Changing a nanobody against a bacterial TIM barrel protein

The target is a bacterial xylose isomerase-like TIM barrel domain-containing protein.

Target sequence: MIMSQIPVGLQMYTVRDVCEKDFVGALKQVAEIGYQGVELAGTYNLPADELRDILADLNLQCAGSHVGYNDLEQTIGYHLALGCPRFGSSSMSPEGLPKDADSMAAAVAYMNQVGQTCAEQGIQIYFHNHAGEFAQIDGEYILDSLYQQTDPQLVLAQIDVFWVQYAGVDPAAYLRKYPNRSPLVHIKDMTPDRDFTEVGNGVLDWDDIFAATTEVNAGWYIIEQDQCHRPSIESAEISFNFFRSRGMA

Starting nanobody, numbered sequentially rather than by an antibody scheme: QVQLVESGGGLVQAGGSLRLSCAASGSFSPDDLLGWYRQAPGKQREVVATSILNIPPQYADSVKGRFTISRDNDKNTVDLQMNNLKPEDTADYYCRAQIVRRRGGIDSYWGQGTQVTVSS

Modelled complex:
């Protein structure tokens, strides 16, 4: 069996300071680095067909998009026209992080419903975690309750390895719990004092993480750095070059 | 904005105890991290203990079993009980609040620090 290489994309939030000044210019710089795709963090008022054509001209795929679900019909329509096959959020409920069994059950029902509505139109949804989803309700991580109680065909995962490590959980072990469910994995690195850094410059165990992502058939590596301590495009390039140096990009 | 005020530092004999306290302004969400960090002379700042709501606290290996972080949500404080202190624990101790933004990212706030000196 010949296994295709997992493609590498950038979460555009990383370079939001450049995007705010010149979104199309930021996309061009990301393509020039060698990224194969992007995960959107806003569309900067571009019509969907215009953004689609820009991405196509730059040979960038839209791997995903971080969205809210307040106007789901409009969000679905935009992403269909854009050619972005999936989007996700870091909120599993309009009321915030579940606090008890009742609110957890409500979150599961909500996410299944959003997933069903999107799936009927050919859009996958995914959930992007932070550390707070590793709080426990009745002895279960909130994030485990979400993934185990929602339909795996309707609610997909975007496990963020930084936030898993931040919560004191082993990222590679956590990835292995959910095979064939991760169209995207957030790839972020951590300094010894729990701050953001470029991928390869921190303390995460990338050998084990990359083994796990291969084992679970991850769809995309999505690089992100929420805060940069140098010009953001340089951080994005350093992180990409970590993949290049390992023959992974 | 979050403001952090540390107290409780001082000089203590090896084997002794100190309790550091950090008063924090503002409300915190379940994702937010409150913690204690330290910096010894000539060394990099390192994490000592962290607390995220309803998640077991995390500790540096060098302090496990000796230090205990506790959080009082009514008083909006985070404390570090330090027992069986060693000269190696001598450092400036900093309270840190890491506020997780809804869309990701961390806004980080530091206190001014409090000095702990452990004499041998």
């Amino acid at each position: 069996m010949i296994m295709s290489q997992i493609p590498v994309g950038l979460q555009m939030y990383t370079v939001r300071d450049v995007c705010e000044k010149d979104f199309v210019g930021a996309l061009k710089q990301v393509a020039e680095i060698g990224y194969q795709g992007v995960e959107l963090a806003g569309t900067y008022n571009l019509p969907a067909d215009e953004l689609r054509d820009i991405l196509a001209d730059l040979n960038l795929q839209c791997a995903g998009s971080h969205v809210g679900y307040n106007d789901l019909e409009q969000t679905i329509g935009y992403h269909l026209a854009l050619g972005c096959p999936r989007f996700g959020s870091s909120s599993m409920s309009p009321e915030g992080l579940p606090k008890d069994a009742d609110s957890m059950a409500a979150a599961v029902a909500y996410m299944n419903q959003v997933g069903q509505t999107c799936a009927e139109q050919g859009i996958q949804i995914y959930f992007h975690n932070h550390a707070g989803e590793f709080a426990q309700i009745d002895g279960e991580y909130i994030l485990d309750s979400l993934y185990q109680q929602t339909d795996p065909q309707l609610v997909l995962a975007q496990i963020d390895v930084f936030w898993v490590q931040y919560a004191g959980v082993d990222p590679a072990a956590y990835l292995r719990k959910y095979p064939n469910r991760s169209p995207l994995v957030h790839i972020k690195d951590m300094t010894p004092d729990r701050d953001f850094t470029e991928v390869g410059n921190g303390v995460l165990d990338w050998d084990d993480i990359f083994a796990a992502t291969t084992e679970v058939n991850a769809g995309w590596y999505i690089i992100e750095q929420d805060q940069c301590h140098r010009p953001s495009i340089e951080s994005a390039e350093i992180s990409f070059n970590f993949f290049r140096s390992r023959g992974m990009a | 904005q979050v403001q952090l005020v540390e107290s409780g530092g001082g000089l203590v004999q090896a084997g002794g105890s100190l309790r550091l306290s950090c008063a924090a302004s503002g409300s915190f969400s379940p994702d937010d991290l409150l913690g204690w960090y330290r910096q010894a002379p000539g060394k990099q700042r390192e994490v000592v203990a962290t607390s995220i709501l309803n998640i077991p606290p995390q500790y540096a290996d060098s302090v496990k079993g000796r230090f205990t972080i506790s959080r009082d949500n009514d008083k909006n404080t985070v404390d570090l009980q330090m027992n069986n202190l060693k000269p190696e624990d001598t450092a400036d101790y900093y309270c840190r609040a890491q506020i997780v933004r809804r869309r990701g990212g961390i806004d980080s706030y530091w206190g001014q620090g409090t000095q702990v000196t452990v004499s041998s």

All structures and binding outcomes here are predictions from models of the complex, not measurements.

Q: What happens when the binder receives Leu33Pro in CDR1 and Asn54Leu in CDR2?

A: The pair is predicted to be damaging, so the starting nanobody remains the reference, the best design so far on which each new one is built. There, Leu33 rests against target Tyr166, while Asn54 only grazes target Ala135 and Gln136. The changed binder cannot be placed reliably. Proline may distort the loop or remove useful packing, but this design does not separate the two changes.

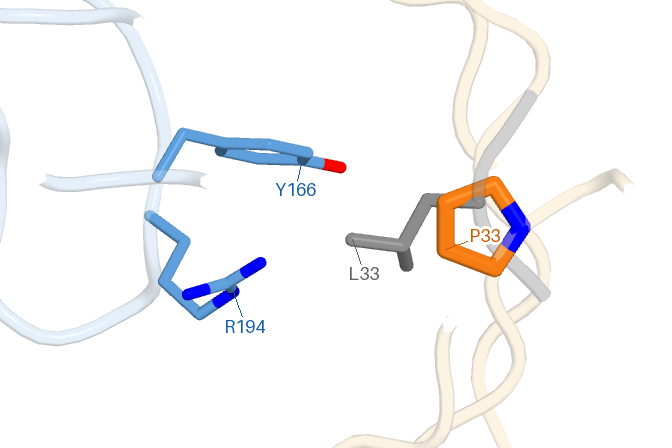
Leu33Pro near target Tyr166 and Arg194, with the old side chain in gray, the new one in orange and target residues in blue. Throughout, dashed lines are the polar contacts of just the one model drawn; a bond that most other predictions lack is treated as absent in the text.

Q: How does Arg96Asn in the binder's CDR3 fare?

A: It is predicted to destabilize the complex and is dropped. Arg96 hydrogen-bonds to the backbone of target Asp193, and with asparagine no dependable binding arrangement emerges. Arginine's reach and positive charge probably suit this acidic stretch of the target better than a short, neutral amide.

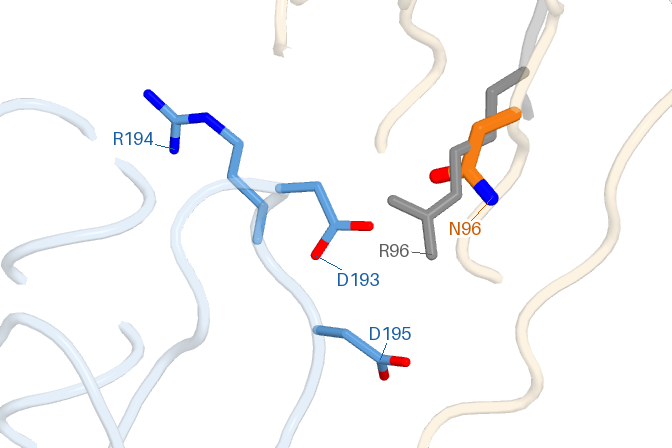
Arg96Asn beside target Asp193, Arg194 and Asp195.

Q: What does Asn54Leu do on its own?

A: It is predicted to be tolerated, with no clear gain, and the reference stays. Leu54 finds nonpolar contact with target Ala131 and Ala167, but binder Leu33 leaves target Tyr166 and binder Arg96 loses its bond to target Asp193. Gains and losses seem to cancel. This also points to the proline as the likely problem in the first design.

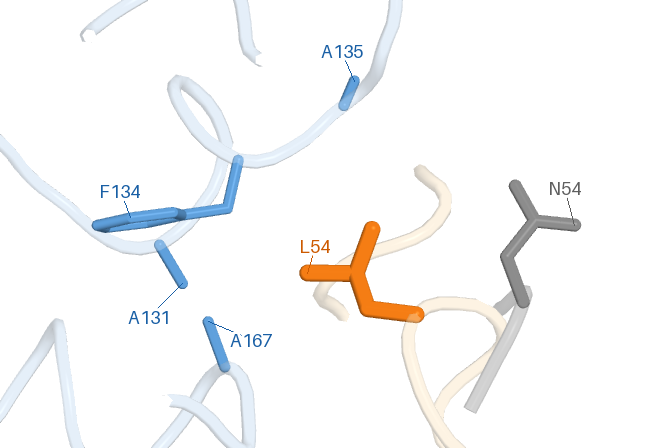
Asn54Leu among target Ala131, Phe134, Ala135 and Ala167, with the old binder overlaid on the new pose.

Q: What is the effect of Gly104Asn in CDR3?

A: The predicted effect is neutral, and the change is not kept. Gly104 lightly brushes target Tyr13, His130 and Asp226. Asn104 forms a hydrogen bond from its backbone to Tyr13, while its binder neighbor Gly105 loses one to Asp226, which looks like an even trade.

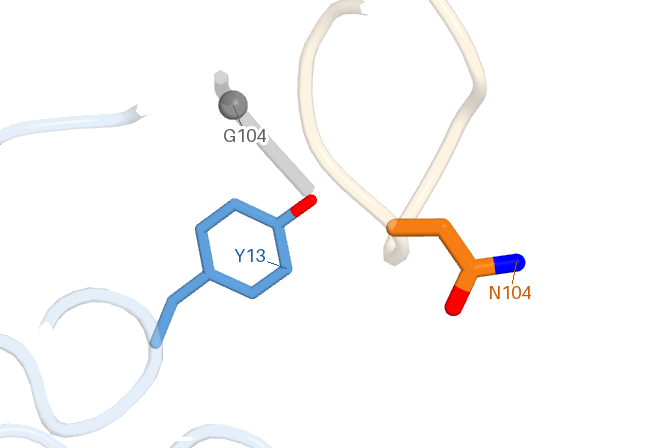
Gly104Asn next to target Tyr13.

Q: What about Asn54Ser in CDR2 combined with Arg103Ala and Gly105Ser in CDR3?

A: Together they are predicted to be damaging, and none is carried forward. In the reference, Asn54 and Arg103 make only glancing contacts, the latter with target Ala41, His66 and His130, and the Gly105 backbone bonds to target Asp226. The new design has no trustworthy placement, so its contacts cannot show which change is responsible.

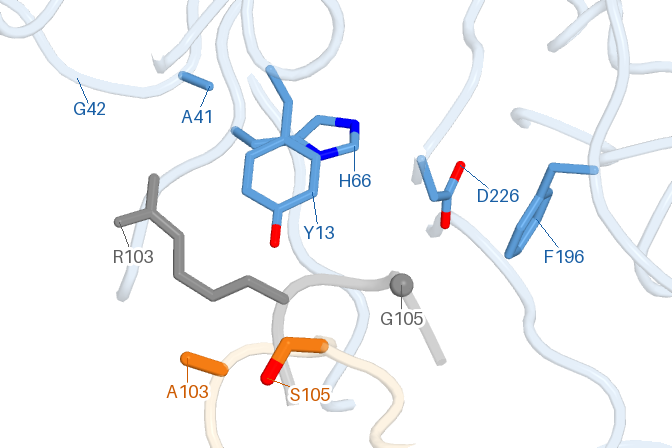
Arg103Ala and Gly105Ser overlaid on the earlier pose, near target Tyr13, Ala41, His66 and Asp226.

Q: How does the complex respond to Gln58Leu in CDR2?

A: The change is predicted to destabilize it, and glutamine stays. Gln58 hydrogen-bonds to target Arg194 and to the backbone of target Tyr166. Leucine is similar in size, but its side chain cannot form such bonds, which may be why this binder finds no convincing position on the target.

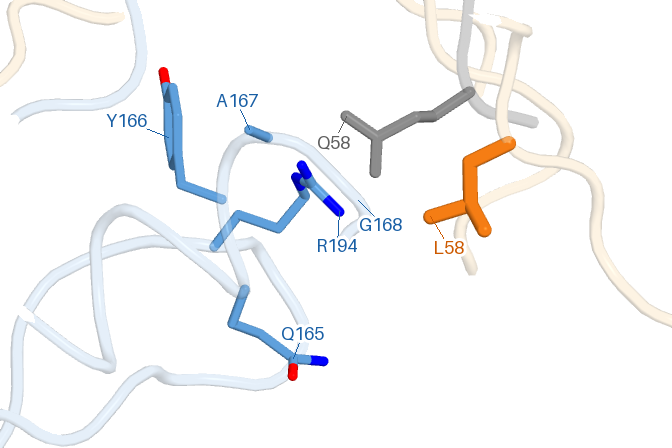
Gln58Leu near target Gln165, Tyr166, Gly168 and Arg194.

Q: And Gln58Met, paired with Val100Thr in CDR3?

A: This design is also predicted to be damaging and is set aside, its binding geometry uncertain. Methionine, like leucine, lacks the amide that Gln58 offers for hydrogen bonding. Threonine puts a hydroxyl where Val100 lies against the ring of target Trp163. Either change, or both, could account for the result.

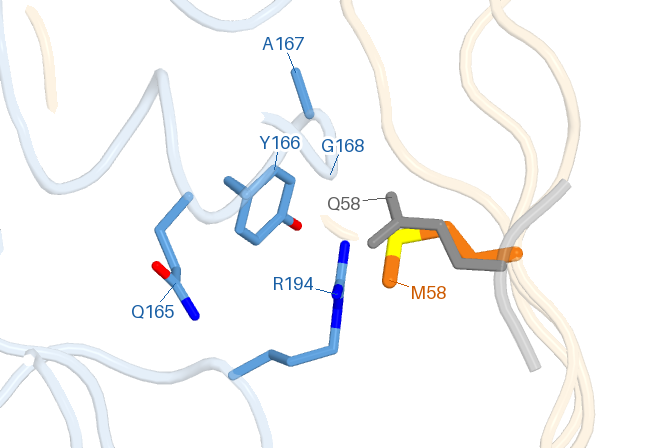
Gln58Met beside target Tyr166, Ala167, Gly168 and Arg194.

Q: What comes of Arg102Tyr in CDR3?

A: It is predicted to be advantageous, and this design becomes the reference. Arg102 only skims target Ser90 and His130, and Tyr102 likewise just skims His130, so local contacts do not explain the gain. Farther away, binder Asp31 acquires a hydrogen bond to the backbone of target Ala131. Removing one of three consecutive arginines may help the loop indirectly.

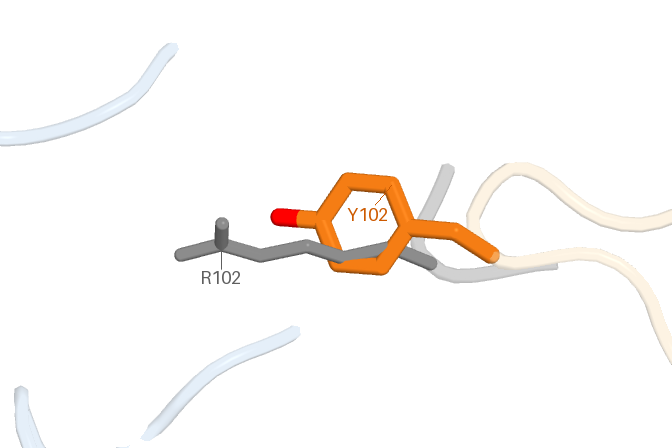
Arg102Tyr, with no target residue close enough to be drawn.

Q: What happens with Leu33Met in CDR1 and Arg101Asp in CDR3?

A: The pair is predicted to stabilize the complex greatly, and both changes join Tyr102 in the new reference. The flexible Met33 keeps the contact with target Tyr166 and also reaches target Trp163. Arg101 holds a positive charge near target Arg16, whereas Asp101 removes that likely repulsion and settles against target Tyr13. The binder also shifts, bringing its Val47 to target Asp193 and its Val100 to target His130. Both packing and charge are plausible causes, and their shares cannot be separated.

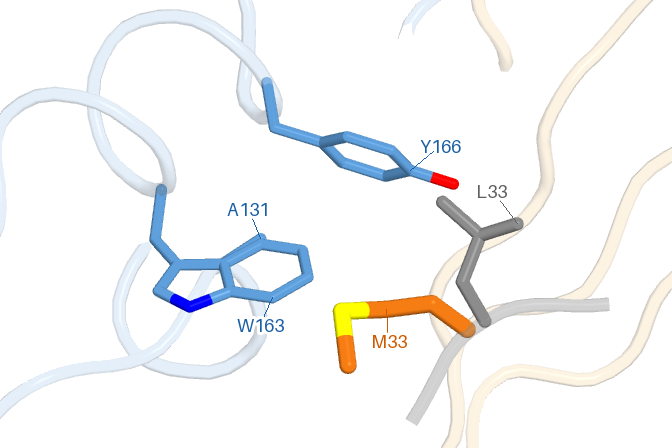
Leu33Met with target Ala131, Trp163 and Tyr166, the old binder superimposed on the new pose.

Q: How does Gly105Glu in CDR3 compare with this reference?

A: It is predicted to be damaging and is not adopted. Gly105 now makes only faint contact with target Tyr13, Glu224 and Asp226. Glutamate lies against Tyr13 and hydrogen-bonds to target His66, but brings its negative charge close to Glu224. Binder Ile106 also loses its backbone bond to Asp226. Repulsion and the lost bond probably outweigh the new contacts.

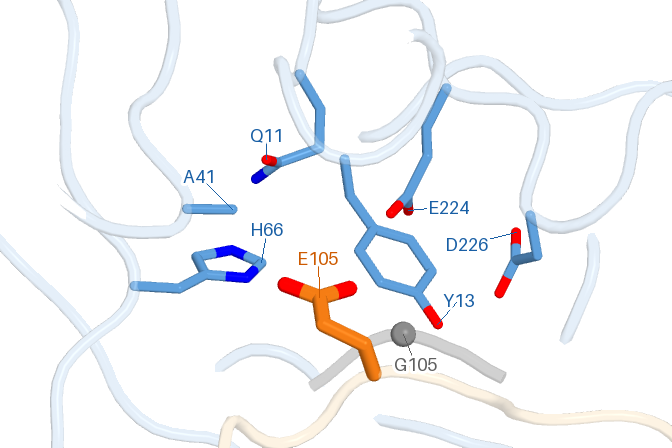
Gly105Glu among target Tyr13, His66, Glu224 and Asp226.

Q: What does Asp31Trp in CDR1 do?

A: It is predicted to destabilize the complex severely, so aspartate stays. Asp31 sits near the like charge of target Glu133, yet replacing it with tryptophan leaves the binder without a reliable fit. The large ring may be too bulky here, whatever is gained by removing the charge.

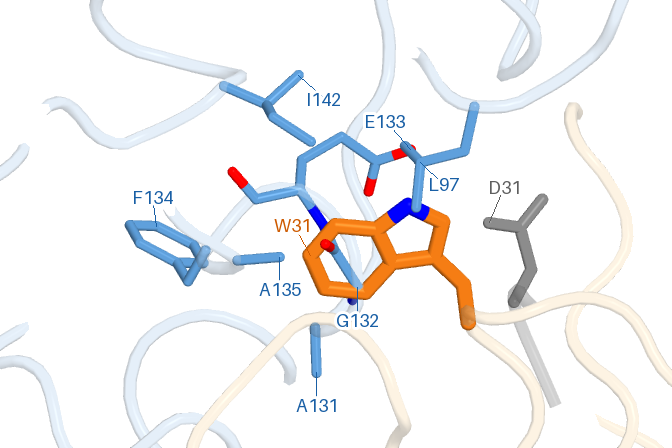
Asp31Trp overlaid on the earlier pose, near target Leu97, Gly132, Glu133 and Phe134.

Q: What if the change in CDR3 is Gly105Leu?

A: Leucine is predicted to be tolerated, which leaves the reference as it is. It fits against target Tyr13 and His66, but binder Asp101 loses contact with Tyr13 and binder Ile106 with target Phe196. There appears to be room for a side chain, which suggests that glutamate's trouble is more charge than size. Filling the space merely exchanges contacts.

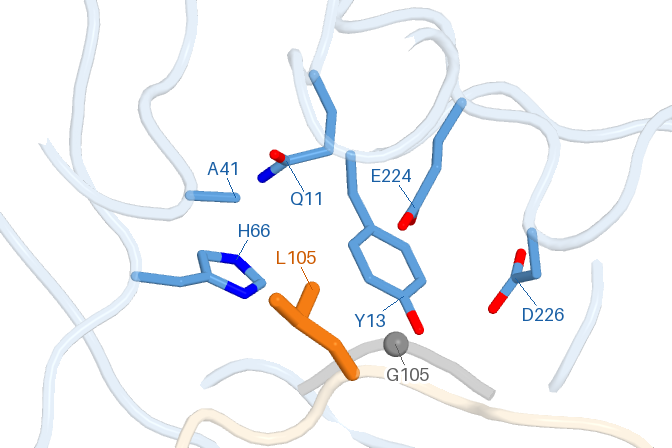
Gly105Leu among target Tyr13, His66, Glu224 and Asp226.

Q: How does Asp31Tyr in CDR1 turn out?

A: It is predicted to be damaging and is discarded. Tyr31 removes the charge near target Glu133 and leans on target Leu97 and Gly132, but the binder moves, and its Met33 comes away from target Trp163 and Tyr166. Taken with the tryptophan result, this suggests that an aromatic ring here disturbs the rest of the interface.

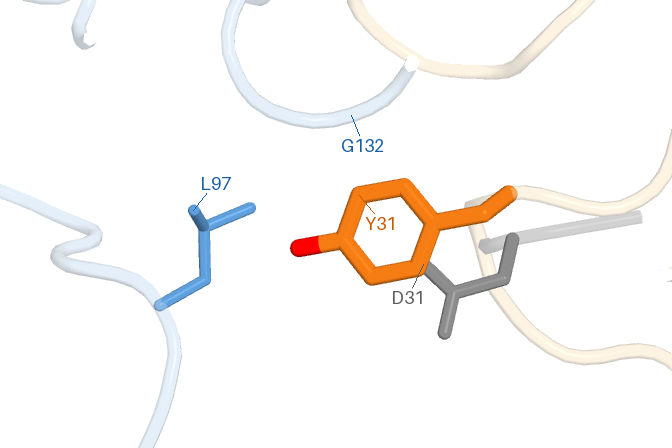
Asp31Tyr by target Leu97 and Gly132, with the old binder overlaid on the new pose.

Q: What follows from Met33Glu, Ile55Leu and Val100Ile, one change in each CDR?

A: The combination is predicted to be advantageous, and all three enter the reference. Glu33 gives up methionine's contact with target Trp163, but stays against target Tyr166 and adds a hydrogen bond to it, a natural pairing for a carboxylate and a tyrosine. Leu55 keeps target Ala135 while losing Gly132 and Phe134, and Ile100 meets target His130 as valine does.

Elsewhere, binder Tyr37 also bonds to Tyr166, and binder Asp31 escapes target Glu133 and bonds to the backbone of target Leu97. The polar network around Tyr166 may explain the gain, but no single change can be credited.

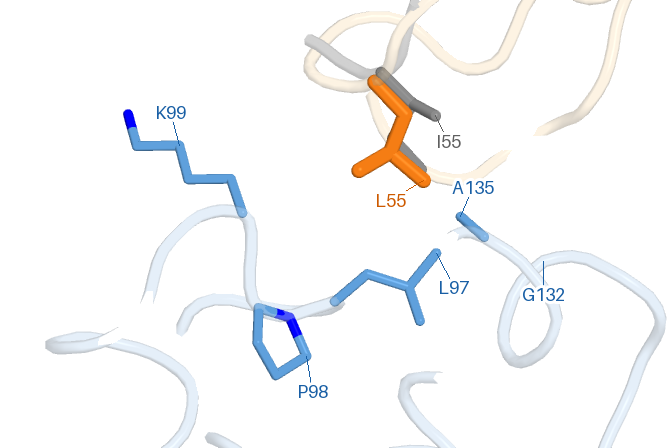
Ile55Leu near target Leu97, Gly132 and Ala135, with the old binder superimposed on the new pose.

Q: What is the result of Pro30Gly in CDR1 with Asp101Arg in CDR3?

A: They are predicted to destabilize the complex strongly, and neither is kept. Position 30 has no lasting target contact with either residue, though glycine may loosen the loop. Arg101 only grazes target Tyr13, against which Asp101 sits closely. Binder Tyr37 loses its bond to target Tyr166, and binder Asp31 returns toward target Glu133. The result fits a preference for aspartate over arginine at 101, although again a second change accompanies it.

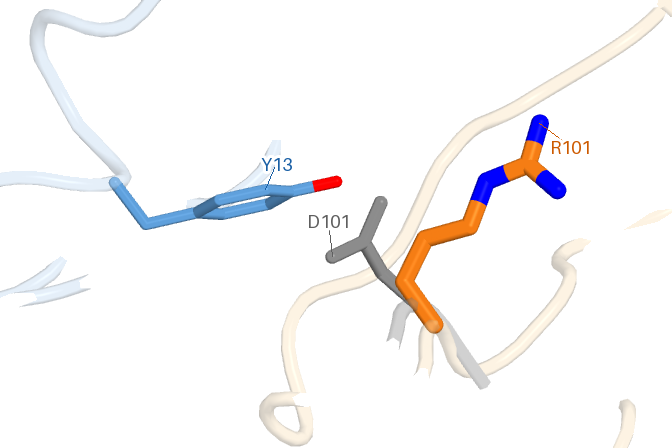
Asp101Arg next to target Tyr13.

Q: How does Gly104Ser in CDR3 fare?

A: It is predicted to be damaging, and glycine stays. Ser104 preserves glycine's backbone bond to target His130, touches target His66 and adds hydrogen bonding to target Ser90, while binder Ser108 loses its backbone bond to target Gln227. These contacts do not readily explain the result. Since asparagine is tolerated here in the starting nanobody, any preference for glycine may depend on the surrounding design.

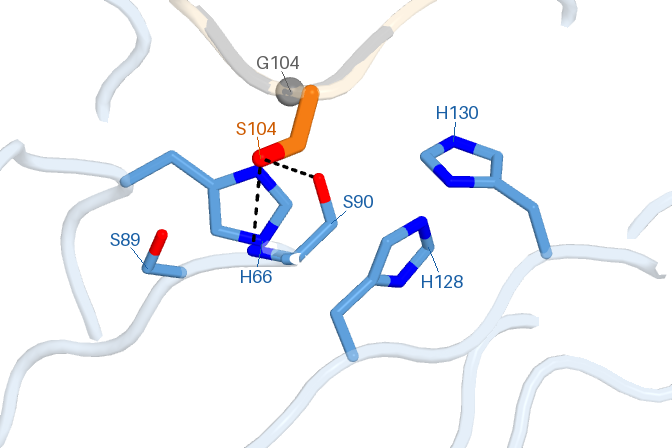
Gly104Ser among target His66, Ser90, His128 and His130.

Q: Which design is best overall?

A: It carries Leu33Glu, Ile55Leu, Val100Ile, Arg101Asp and Arg102Tyr, and is predicted to form a far more stable complex than the starting nanobody.

Its sequence: QVQLVESGGGLVQAGGSLRLSCAASGSFSPDDELGWYRQAPGKQREVVATSILNLPPQYADSVKGRFTISRDNDKNTVDLQMNNLKPEDTADYYCRAQIIDYRGGIDSYWGQGTQVTVSS

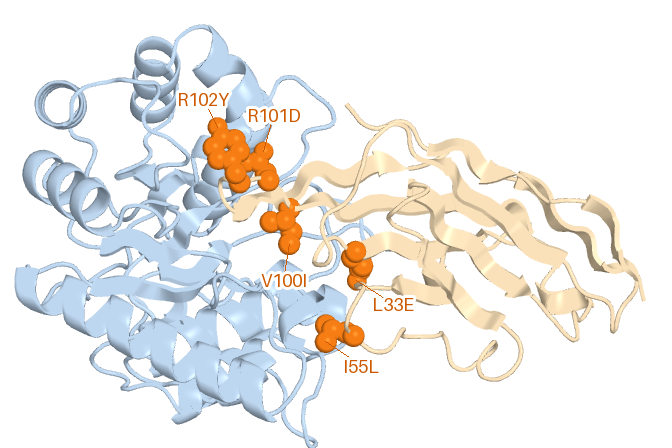
The whole final complex, with the target in pale blue, the binder in pale orange and side chains that differ from the start as orange spheres.

Q: What does this target want from a binder?

A: The predictions favor an interface carried largely by CDR3. Hydrophobic Ile106 nestles among target His130, Trp163 and Phe196, and Ile100 also rests on His130. The loop's backbone at 104, 106 and 108 bonds to target His130, Tyr13, Asp226 and Gln227. Acidic side chains seem to suit the patch around target Tyr13 and Arg16, where binder Asp101 meets the tyrosine and binder Asp107 forms a salt bridge with the arginine. Binder Arg103 nonetheless remains nearby, bonded to target Tyr44.

Around target Tyr166, the models favor hydrogen-bonding partners, supplied by binder Glu33, Tyr37 and Gln98. Target Asp193 and Asp195 pair with long, positive side chains, the binder's framework Arg45 and CDR3 Arg96.

On the binder, the predictions argue against aromatic rings at 31, asparagine at 96, leucine in place of Gln58, serine at 104 and glutamate at 105. Proline at 33 and arginine at 101 also look unfavorable, though that evidence comes from combined changes. Overall, they favor matching the local charge and preserving existing hydrogen bonds over adding contacts that displace others.